The surface covered by this nanobody, on a peroxiredoxin from Limnochorda pilosa, was largely helical, with nonpolar side chains lying among small serines and loops at its margins. Every structure and outcome described here was computed, and none was measured in an assay.

Target sequence: MDDAPKLSVVLLSPELSKLHAGALMASVAASSGMTVNVFASMGALGQFRRQVVEERRFVVDEVGRELLAKDVPLFHRMLADARDLGDLHVYGCAMAADLMGWRDEDFLDLVEDVIGVAAFFGKSEGAQVITI

Starting nanobody sequence: QVQLVETGGGLVQPGGSLKLSCAASGSISSLDLVGWYRQAPGKQRELVATMLSGGITRSEDSVKGRFTISRDNAKNTVYLQMNSLKPEDTAVYYCNALAGGLYFQHYWGQGTQVTVSS

Computed backbone of the complex, before any changes:
Amino acid sequence: MDDAPKLSVVLLSPELSKLHAGALMASVAASSGMTVNVFASMGALGQFRRQVVEERRFVVDEVGRELLAKDVPLFHRMLADARDLGDLHVYGCAMAADLMGWRDEDFLDLVEDVIGVAAFFGKSEGAQVITI
Amino acid sequence: QVQLVETGGGLVQPGGSLKLSCAASGSISSLDLVGWYRQAPGKQRELVATMLSGGITRSEDSVKGRFTISRDNAKNTVYLQMNSLKPEDTAVYYCNALAGGLYFQHYWGQGTQVTVSS
């Protein structure tokens, strides 16, 4: 029987500062022994494309600019480490991907699968849910 | 900078006990989590036990009731008491500290081998 507490993190905003905050909370939760499911949708999903990350085409406000200026680990690095060390999974939203014509191979390997909201609800049963 | 050094590993028979120690050195100003991970040959590193802020602990289901994480802040040391050891507990055990703050980072020890065998 699995009694691990669960956290679901829904990422909607493409803003680097919000992605960073979401990644921080997800990473701490995973390191605390929680099961973490991250659902990237809308503009946030676009920031998980390999080309966007490699070309550093991030959406930044004042805080996002400071994150880049200080060269701290970014959301994709933090989430990848947490996935490798804990029970953390990142999913993309199928509707958003279809809307934008983004294919599975466009996304970082970090994105485990592209799924619908109903499947995400199944993964989120009994979870605390944070939307950013 | 934080350095972590594990001690206490070794060879033990099934049903035996070991206590692992992790001595931390260097400055830790915002240490949020401390924990133990393990890695068996050919497997991914997995969380075994963690101590949250405030002293609350969590353990992976397969070790609950057998392993206890503890911390001695005066000695800057984290422990893992392992009882009722089983062959499937055989692995390299790593101490981990997760420092919060601006540079979110895990710190790791070199690991200590635990072998549970007849």

Residues were numbered sequentially along each chain, without an antibody numbering scheme. In the starting model, the nanobody's CDR3 loop placed Phe104 against target Leu24, Ser27, Val28 and Met78, with Leu102 and Tyr103 beside target Lys70 and Val72. Binder Leu33 in CDR1, and Thr50, Leu52 and Arg58 in CDR2, gathered around target Ser31 and Ser32. Binder Tyr37, His106 and Trp108 met target Leu85. Each round mutated the working design, meaning the best one so far, and was compared with it.

The first round combined L52I in CDR2 with L102A in CDR3 and left predicted affinity about the same. Ile52 kept the contact that leucine had made with target Ser32. Ala102 lost target Lys70 and only grazed Val72, suggesting that a long side chain was not essential here, although the two mutations could have offset each other. Neither was kept.

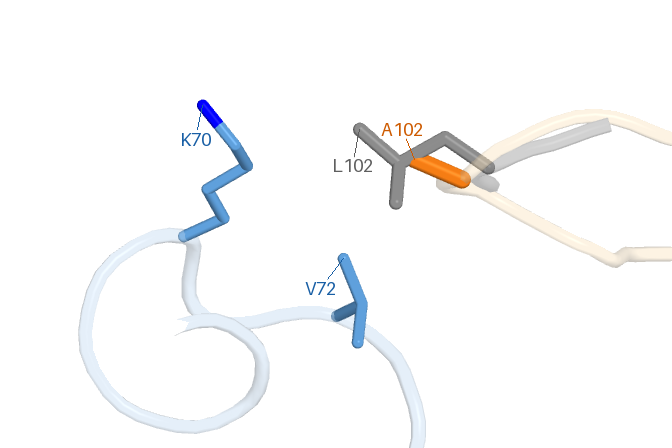
L102A beside target Lys70 and Val72, with the old side chain in gray, the new one in orange and target residues in blue. These views use one predicted model apiece and draw its polar contacts as dashes; the text goes by what most predictions agree on, which may be fewer bonds.

In round 2, the CDR3 mutations Y103Q and F104M gave a predicted loss. Tyr103 had hydrogen-bonded to the backbone of target Lys70 and leaned on Val72, while Phe104 had covered the patch around target Leu24. Replacing both rings with flexible chains may have loosened the loop, but the variant could not be placed reliably, so its contacts were unknown.

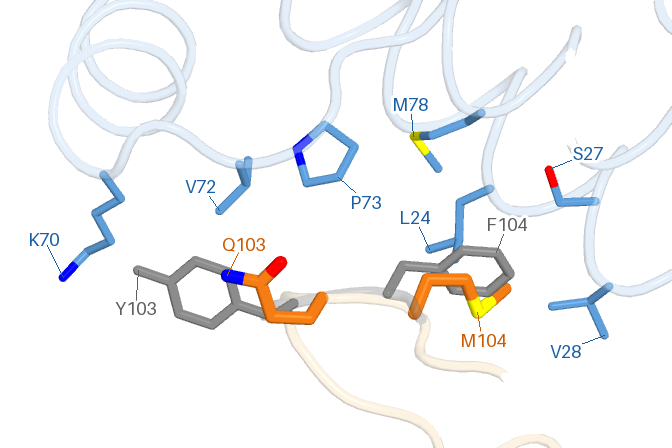
Y103Q and F104M with target Leu24, Ser27, Val28, Lys70, Val72, Pro73 and Met78.

The variant of round 3, carrying L33T and L102W, was predicted to bind worse. Binder Leu33 had rested against target Ser31, and Leu102 against target Lys70 and Val72. No dependable binding geometry emerged. Either the shorter, more polar threonine or the much bulkier tryptophan could have been responsible.

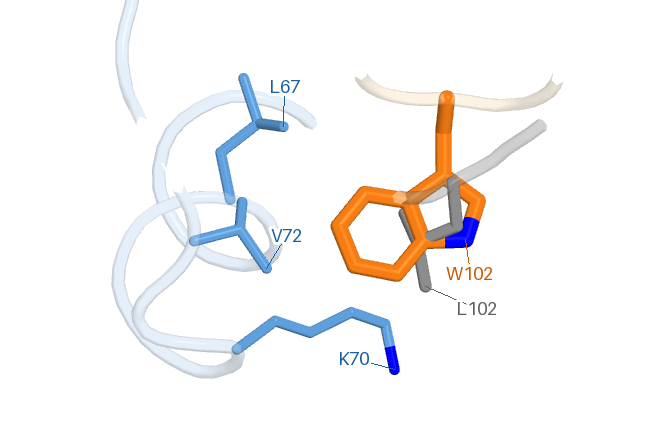
L102W with target Leu67, Lys70 and Val72.

Round 4 introduced L52S and R58L in CDR2, and predicted affinity was lower. Leu52 had touched target Ser32, while Arg58 had hydrogen-bonded to that serine's backbone and lain along target Pro5. A leucine side chain cannot donate such a bond, and serine offers little nonpolar surface. Both explanations remained tentative because the model did not settle on a position for the binder.

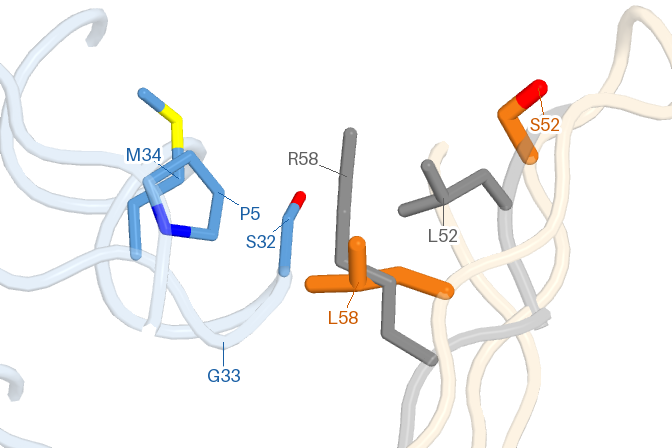
L52S and R58L near target Pro5, Ser32, Gly33 and Met34.

V34I, in CDR1, made no appreciable difference to predicted binding in round 5. Neither valine nor isoleucine was in stable contact with the target, so the extra carbon apparently had nothing to add to the interface. The starting sequence remained the working design.

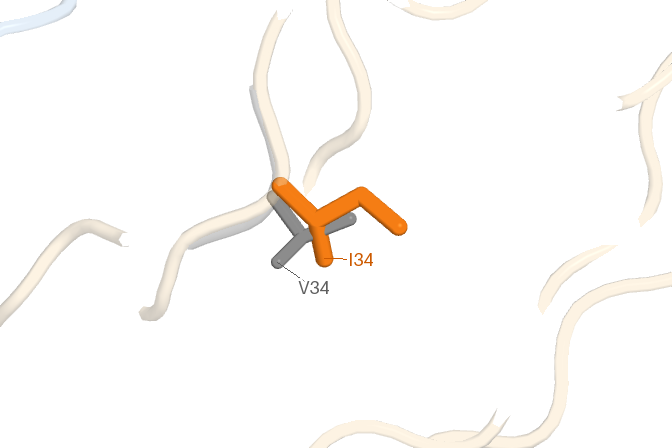
V34I, with no target residue close enough to be drawn.

Round 6 tested F104V and produced a predicted gain. Valine retained target Leu24 and Ser27 but gave up the ring's contacts with Val28 and Met78. Around it, the backbone of binder Leu102 gained a hydrogen bond to target His20, and binder His106 gained one to target Ser31. Binder Tyr103 lost its bond to the Lys70 backbone but reached target Pro73. The smaller nonpolar side chain probably let CDR3 sit more comfortably against the helix. F104V entered the working design.

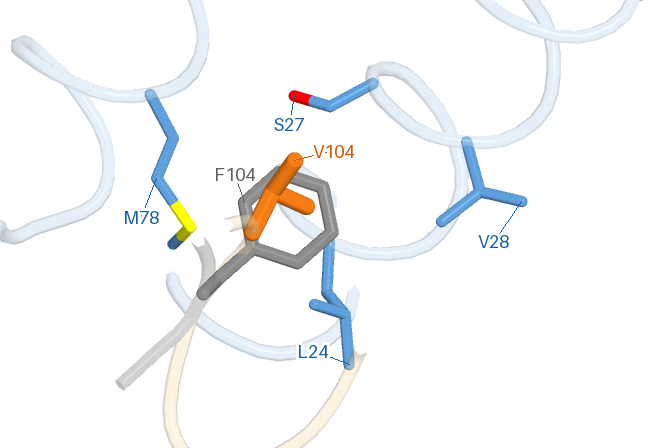
F104V with target Leu24, Ser27, Val28 and Met78.

With L33F, in round 7, the nanobody was predicted to bind much worse. Leucine had fitted against target Ser31 and Ser32, whereas phenylalanine only brushed Val28 and Ser32. Binder Arg58 also lost its hydrogen bond to the Ser32 backbone. The rigid ring seemed to fit poorly over these small residues and to disturb the neighbouring CDR2.

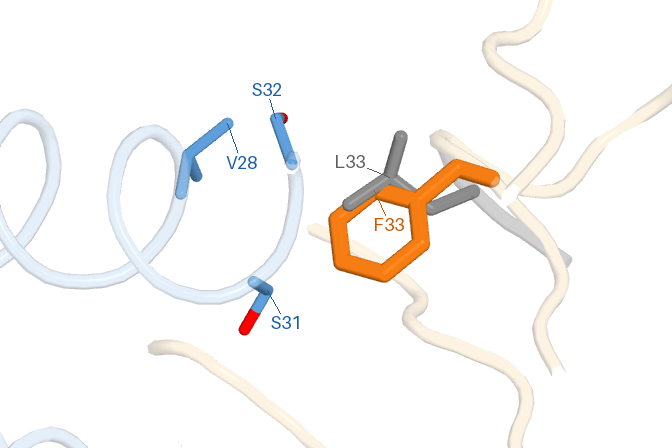
L33F with target Val28, Ser31 and Ser32.

In round 8, L98I in CDR3 left predicted affinity essentially unchanged. Leucine had made slight contact with target Val28 and Ser31, and isoleucine kept only the latter. Binder His106 lost its hydrogen bond to Ser31, while framework Asp61 gained one to the backbone of target Asp2. This marginal position appeared to accept either isomer, and leucine stayed.

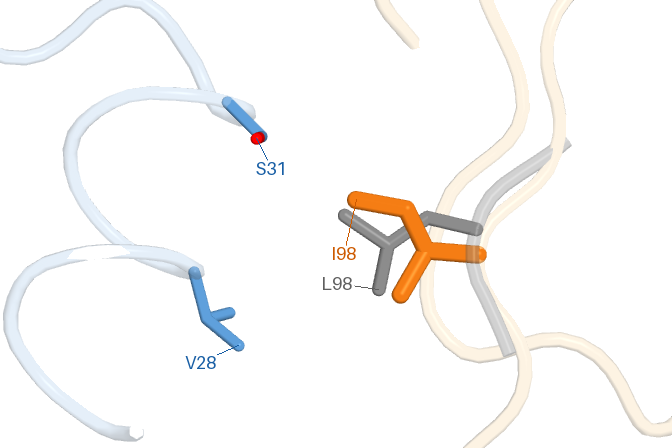
L98I with target Val28 and Ser31.

Y103D and V104A together caused a large predicted loss in round 9. Tyr103 had spanned target Val72, Pro73 and Met78, but aspartate reached only Pro73. Ala104 merely skimmed target Leu24, Ser27 and Met78. A hydrogen bond from binder Thr50 to the target Ser31 backbone and closer contact between binder Leu98 and target Val28 did not compensate. The pair probably removed too much nonpolar surface while bringing a charge to a hydrophobic patch, though their separate effects were unknown.

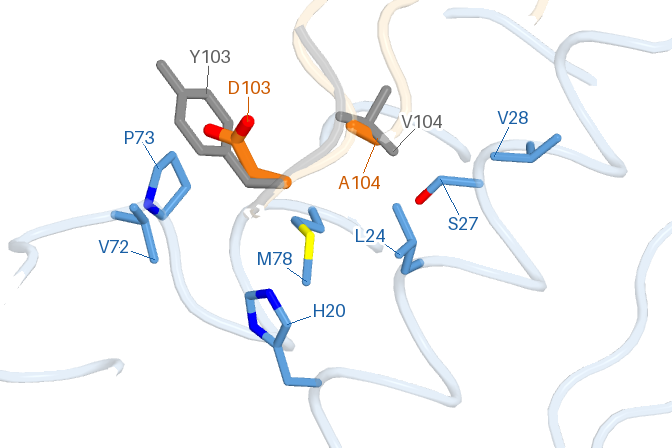
Y103D and V104A with target His20, Leu24, Ser27, Val28, Val72, Pro73 and Met78.

Round 10 tried L102I, with neither a predicted gain nor a loss. Isoleucine preserved the contacts with target Lys70 and Val72 and the backbone hydrogen bond to His20, as might be expected from its similar size and chemistry. Elsewhere, binder Thr50 bonded to the target Ser31 backbone, Val104 reached target Met78, and His106 lost its bond to Ser31. The mutation was not adopted.

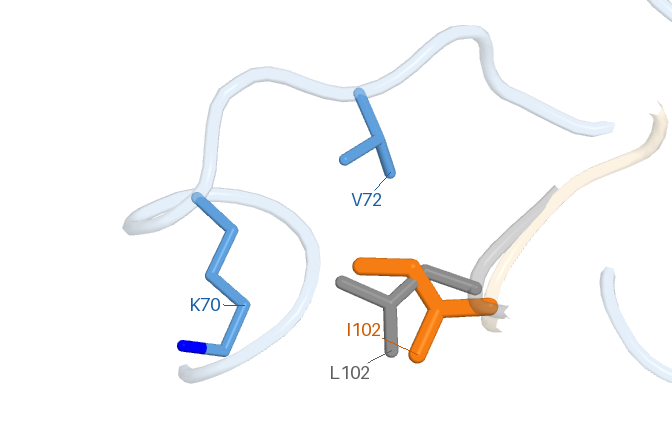
L102I with target Lys70 and Val72.

Predicted affinity was far lower in round 11, which paired R58F with L102N. Phenylalanine could not reproduce the hydrogen bond from Arg58 to the target Ser32 backbone, and asparagine put a polar amide where leucine had met target Lys70 and Val72. The binder's placement was too uncertain to read new contacts. Both variants lacking Arg58 had fared poorly, but each carried another mutation.

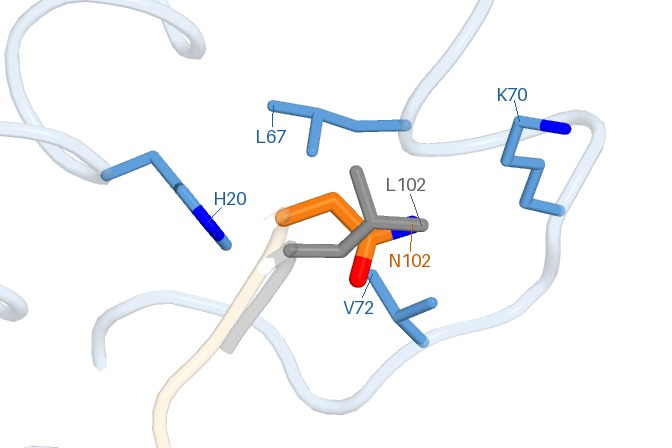
L102N with target His20, Leu67, Lys70 and Val72.

Round 12 combined L52V and L102T, again with a large predicted loss. Val52 no longer held contact with target Ser32. Thr102 kept Val72 and the backbone bond to His20 but lost Lys70, and binder His106 lost its bond to target Ser31. Since alanine at 102 had been tolerated in an earlier background, shortening that side chain seemed an incomplete explanation. The reduced reach at 52 or the hydroxyl at 102 may have mattered more.

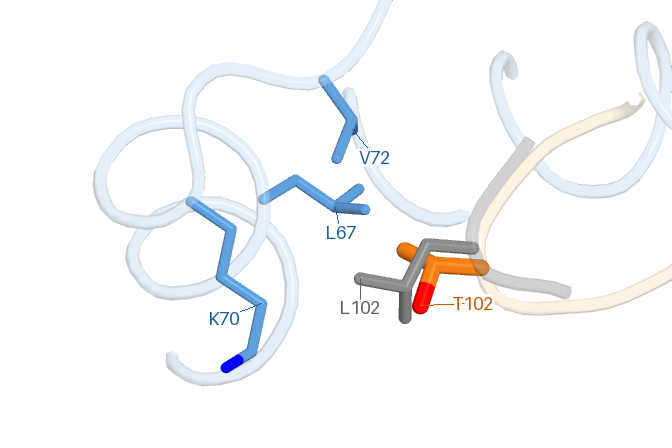
L102T with target Leu67, Lys70 and Val72.

The CDR3 mutation A99R was predicted to bind better in round 13. Neither alanine nor arginine made a lasting contact with the target. Binder Val104 gained target Met78 and His106 lost its bond to target Ser31, but the same shifts had accompanied L102I without benefit. The contacts therefore did not explain the gain, which may have come from loop conformation or overall charge. A99R joined F104V in the working design.

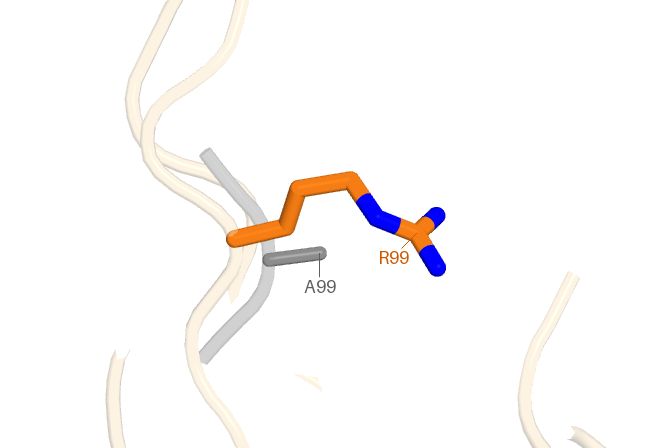
A99R, with no target residue near enough to be drawn.

In round 14, V104F restored the original residue and gave a large predicted loss. Valine had sat against target Leu24, Ser27 and Met78, while the phenylalanine variant had no trustworthy bound arrangement. The result supported a preference for the compact side chain. Because the starting design had accommodated the ring, its cost may also have depended on binder Arg99.

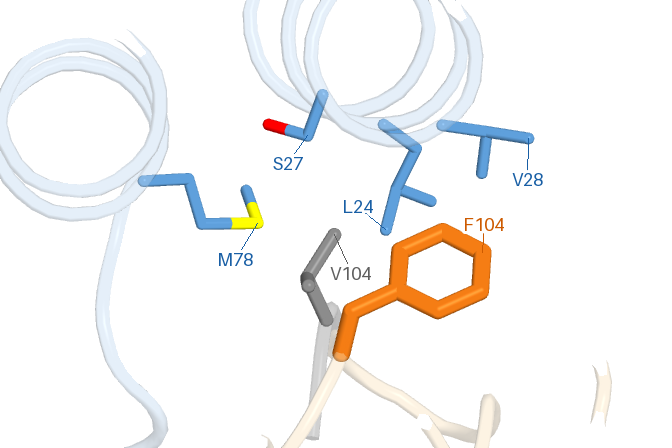
V104F with target Leu24, Ser27, Val28 and Met78.

G100D, in CDR3, left predicted binding much as it was in round 15. Glycine had lightly touched target Leu24, and aspartate rested against Val28 instead. There was evidently room for a side chain, although the added contact may have been offset by placing a carboxylate beside nonpolar residues. The mutation was set aside.

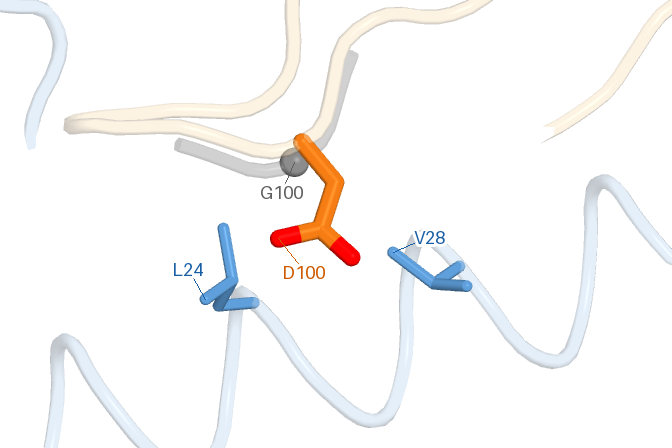
G100D with target Leu24 and Val28.

Round 16 brought G54N in CDR2 together with G100A, and predicted affinity was higher. Position 54 made no consistent target contact before or after. Ala100 kept the light touch on target Leu24 and extended it to Val28. A methyl group would suit that nonpolar surface, and replacing glycines can stiffen loops, but neither mutation could be credited alone. Both were carried forward.

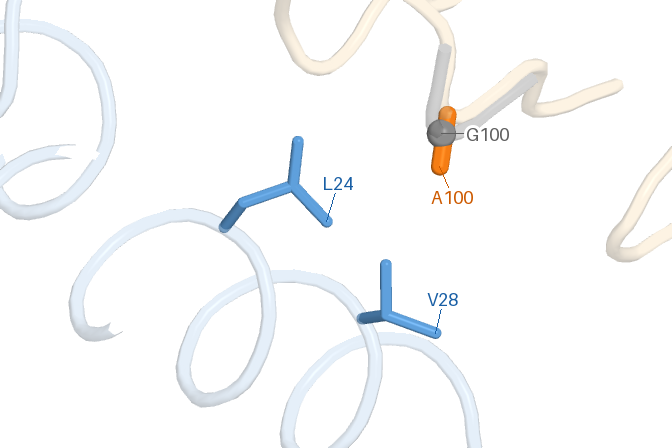
G100A with target Leu24 and Val28.

After T50F in round 17, the nanobody was predicted to bind far worse. Phenylalanine still touched target Ser32, as threonine had, but binder Arg58 lost its hydrogen bonds to that serine's backbone and side chain. Binder Asp61 lost contact with target Met1 and came near the like-charged target Asp3. As at binder position 33, a large ring appeared to disrupt the arrangement around Ser32.

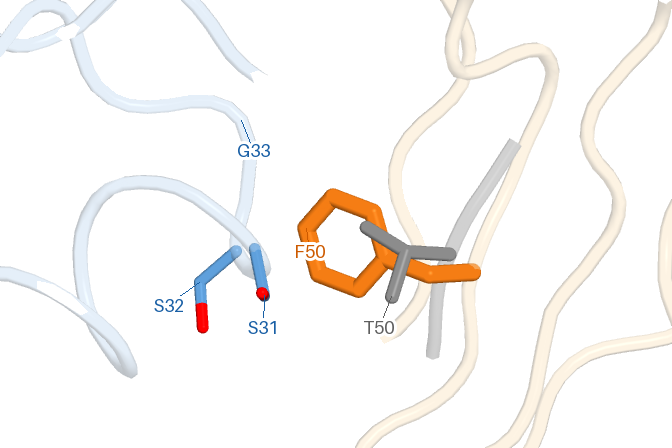
T50F with target Ser31, Ser32 and Gly33.

Round 18 paired L98H with V104T and led to a large predicted loss. Leu98 had lain at the edge of target Val28 and Ser31, and Val104 against Leu24, Ser27 and Met78. Threonine resembles valine in shape but would bring a hydroxyl to this mostly nonpolar patch, and histidine would add polarity nearby. With no reliable model of the complex, the two effects could not be separated.

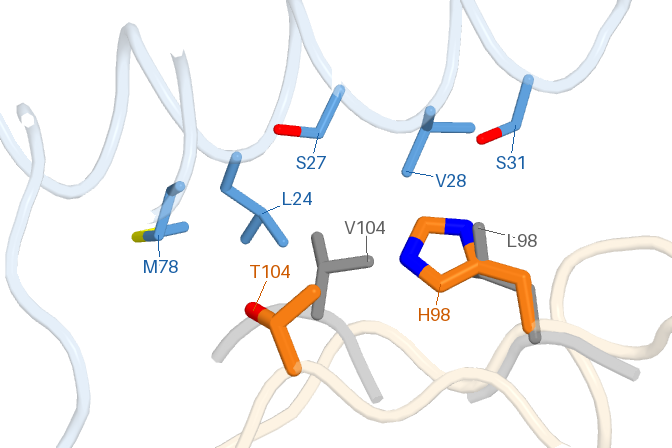
L98H and V104T with target Leu24, Ser27, Val28, Ser31 and Met78.

The best design overall was that of round 16, carrying G54N, A99R, G100A and F104V. It was predicted to bind far better than the starting nanobody, and its interface was modelled with confidence.

Final nanobody sequence: QVQLVETGGGLVQPGGSLKLSCAASGSISSLDLVGWYRQAPGKQRELVATMLSNGITRSEDSVKGRFTISRDNAKNTVYLQMNSLKPEDTAVYYCNALRAGLYVQHYWGQGTQVTVSS

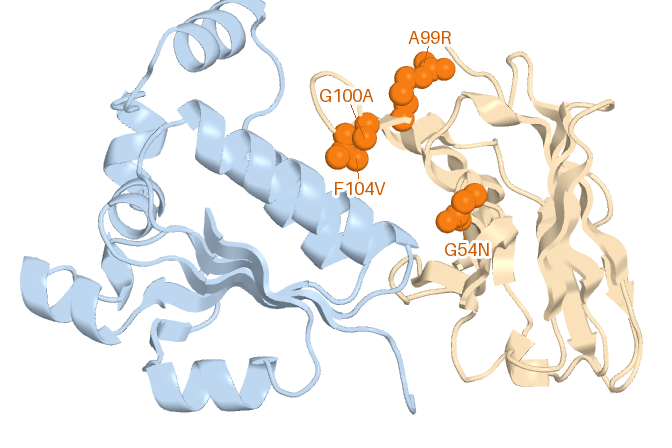
The whole final complex, with the target in pale blue, the binder in pale orange and side chains that differ from the start as orange spheres.

Taken together, the predictions favored a CDR3 with compact, nonpolar valine at 104 against target Leu24, Ser27 and Met78. Beside it they favored Tyr103 over target Val72 and Pro73, and leucine or isoleucine at 102, meeting Lys70 and Val72 while its backbone bonded to His20. Arg99 helped for reasons the contacts did not reveal, and Asn54 and Ala100 were supported only as a pair.

Around target Ser31 and Ser32, the predictions favored modest side chains, namely Leu33, Thr50 and leucine or possibly isoleucine at 52, with Arg58 hydrogen-bonding to Ser32. Binder Tyr37, His106 and Trp108 covered target Leu85, and Asp61 bonded to the backbone of target Met1 and Asp2 despite the nearby like charge, but these positions were never varied. The clearest thing to avoid was phenylalanine at binder positions 33, 50 or 104. Paired mutations also argued, less directly, against replacing Arg58, shortening position 52, or putting polar side chains at 102 to 104.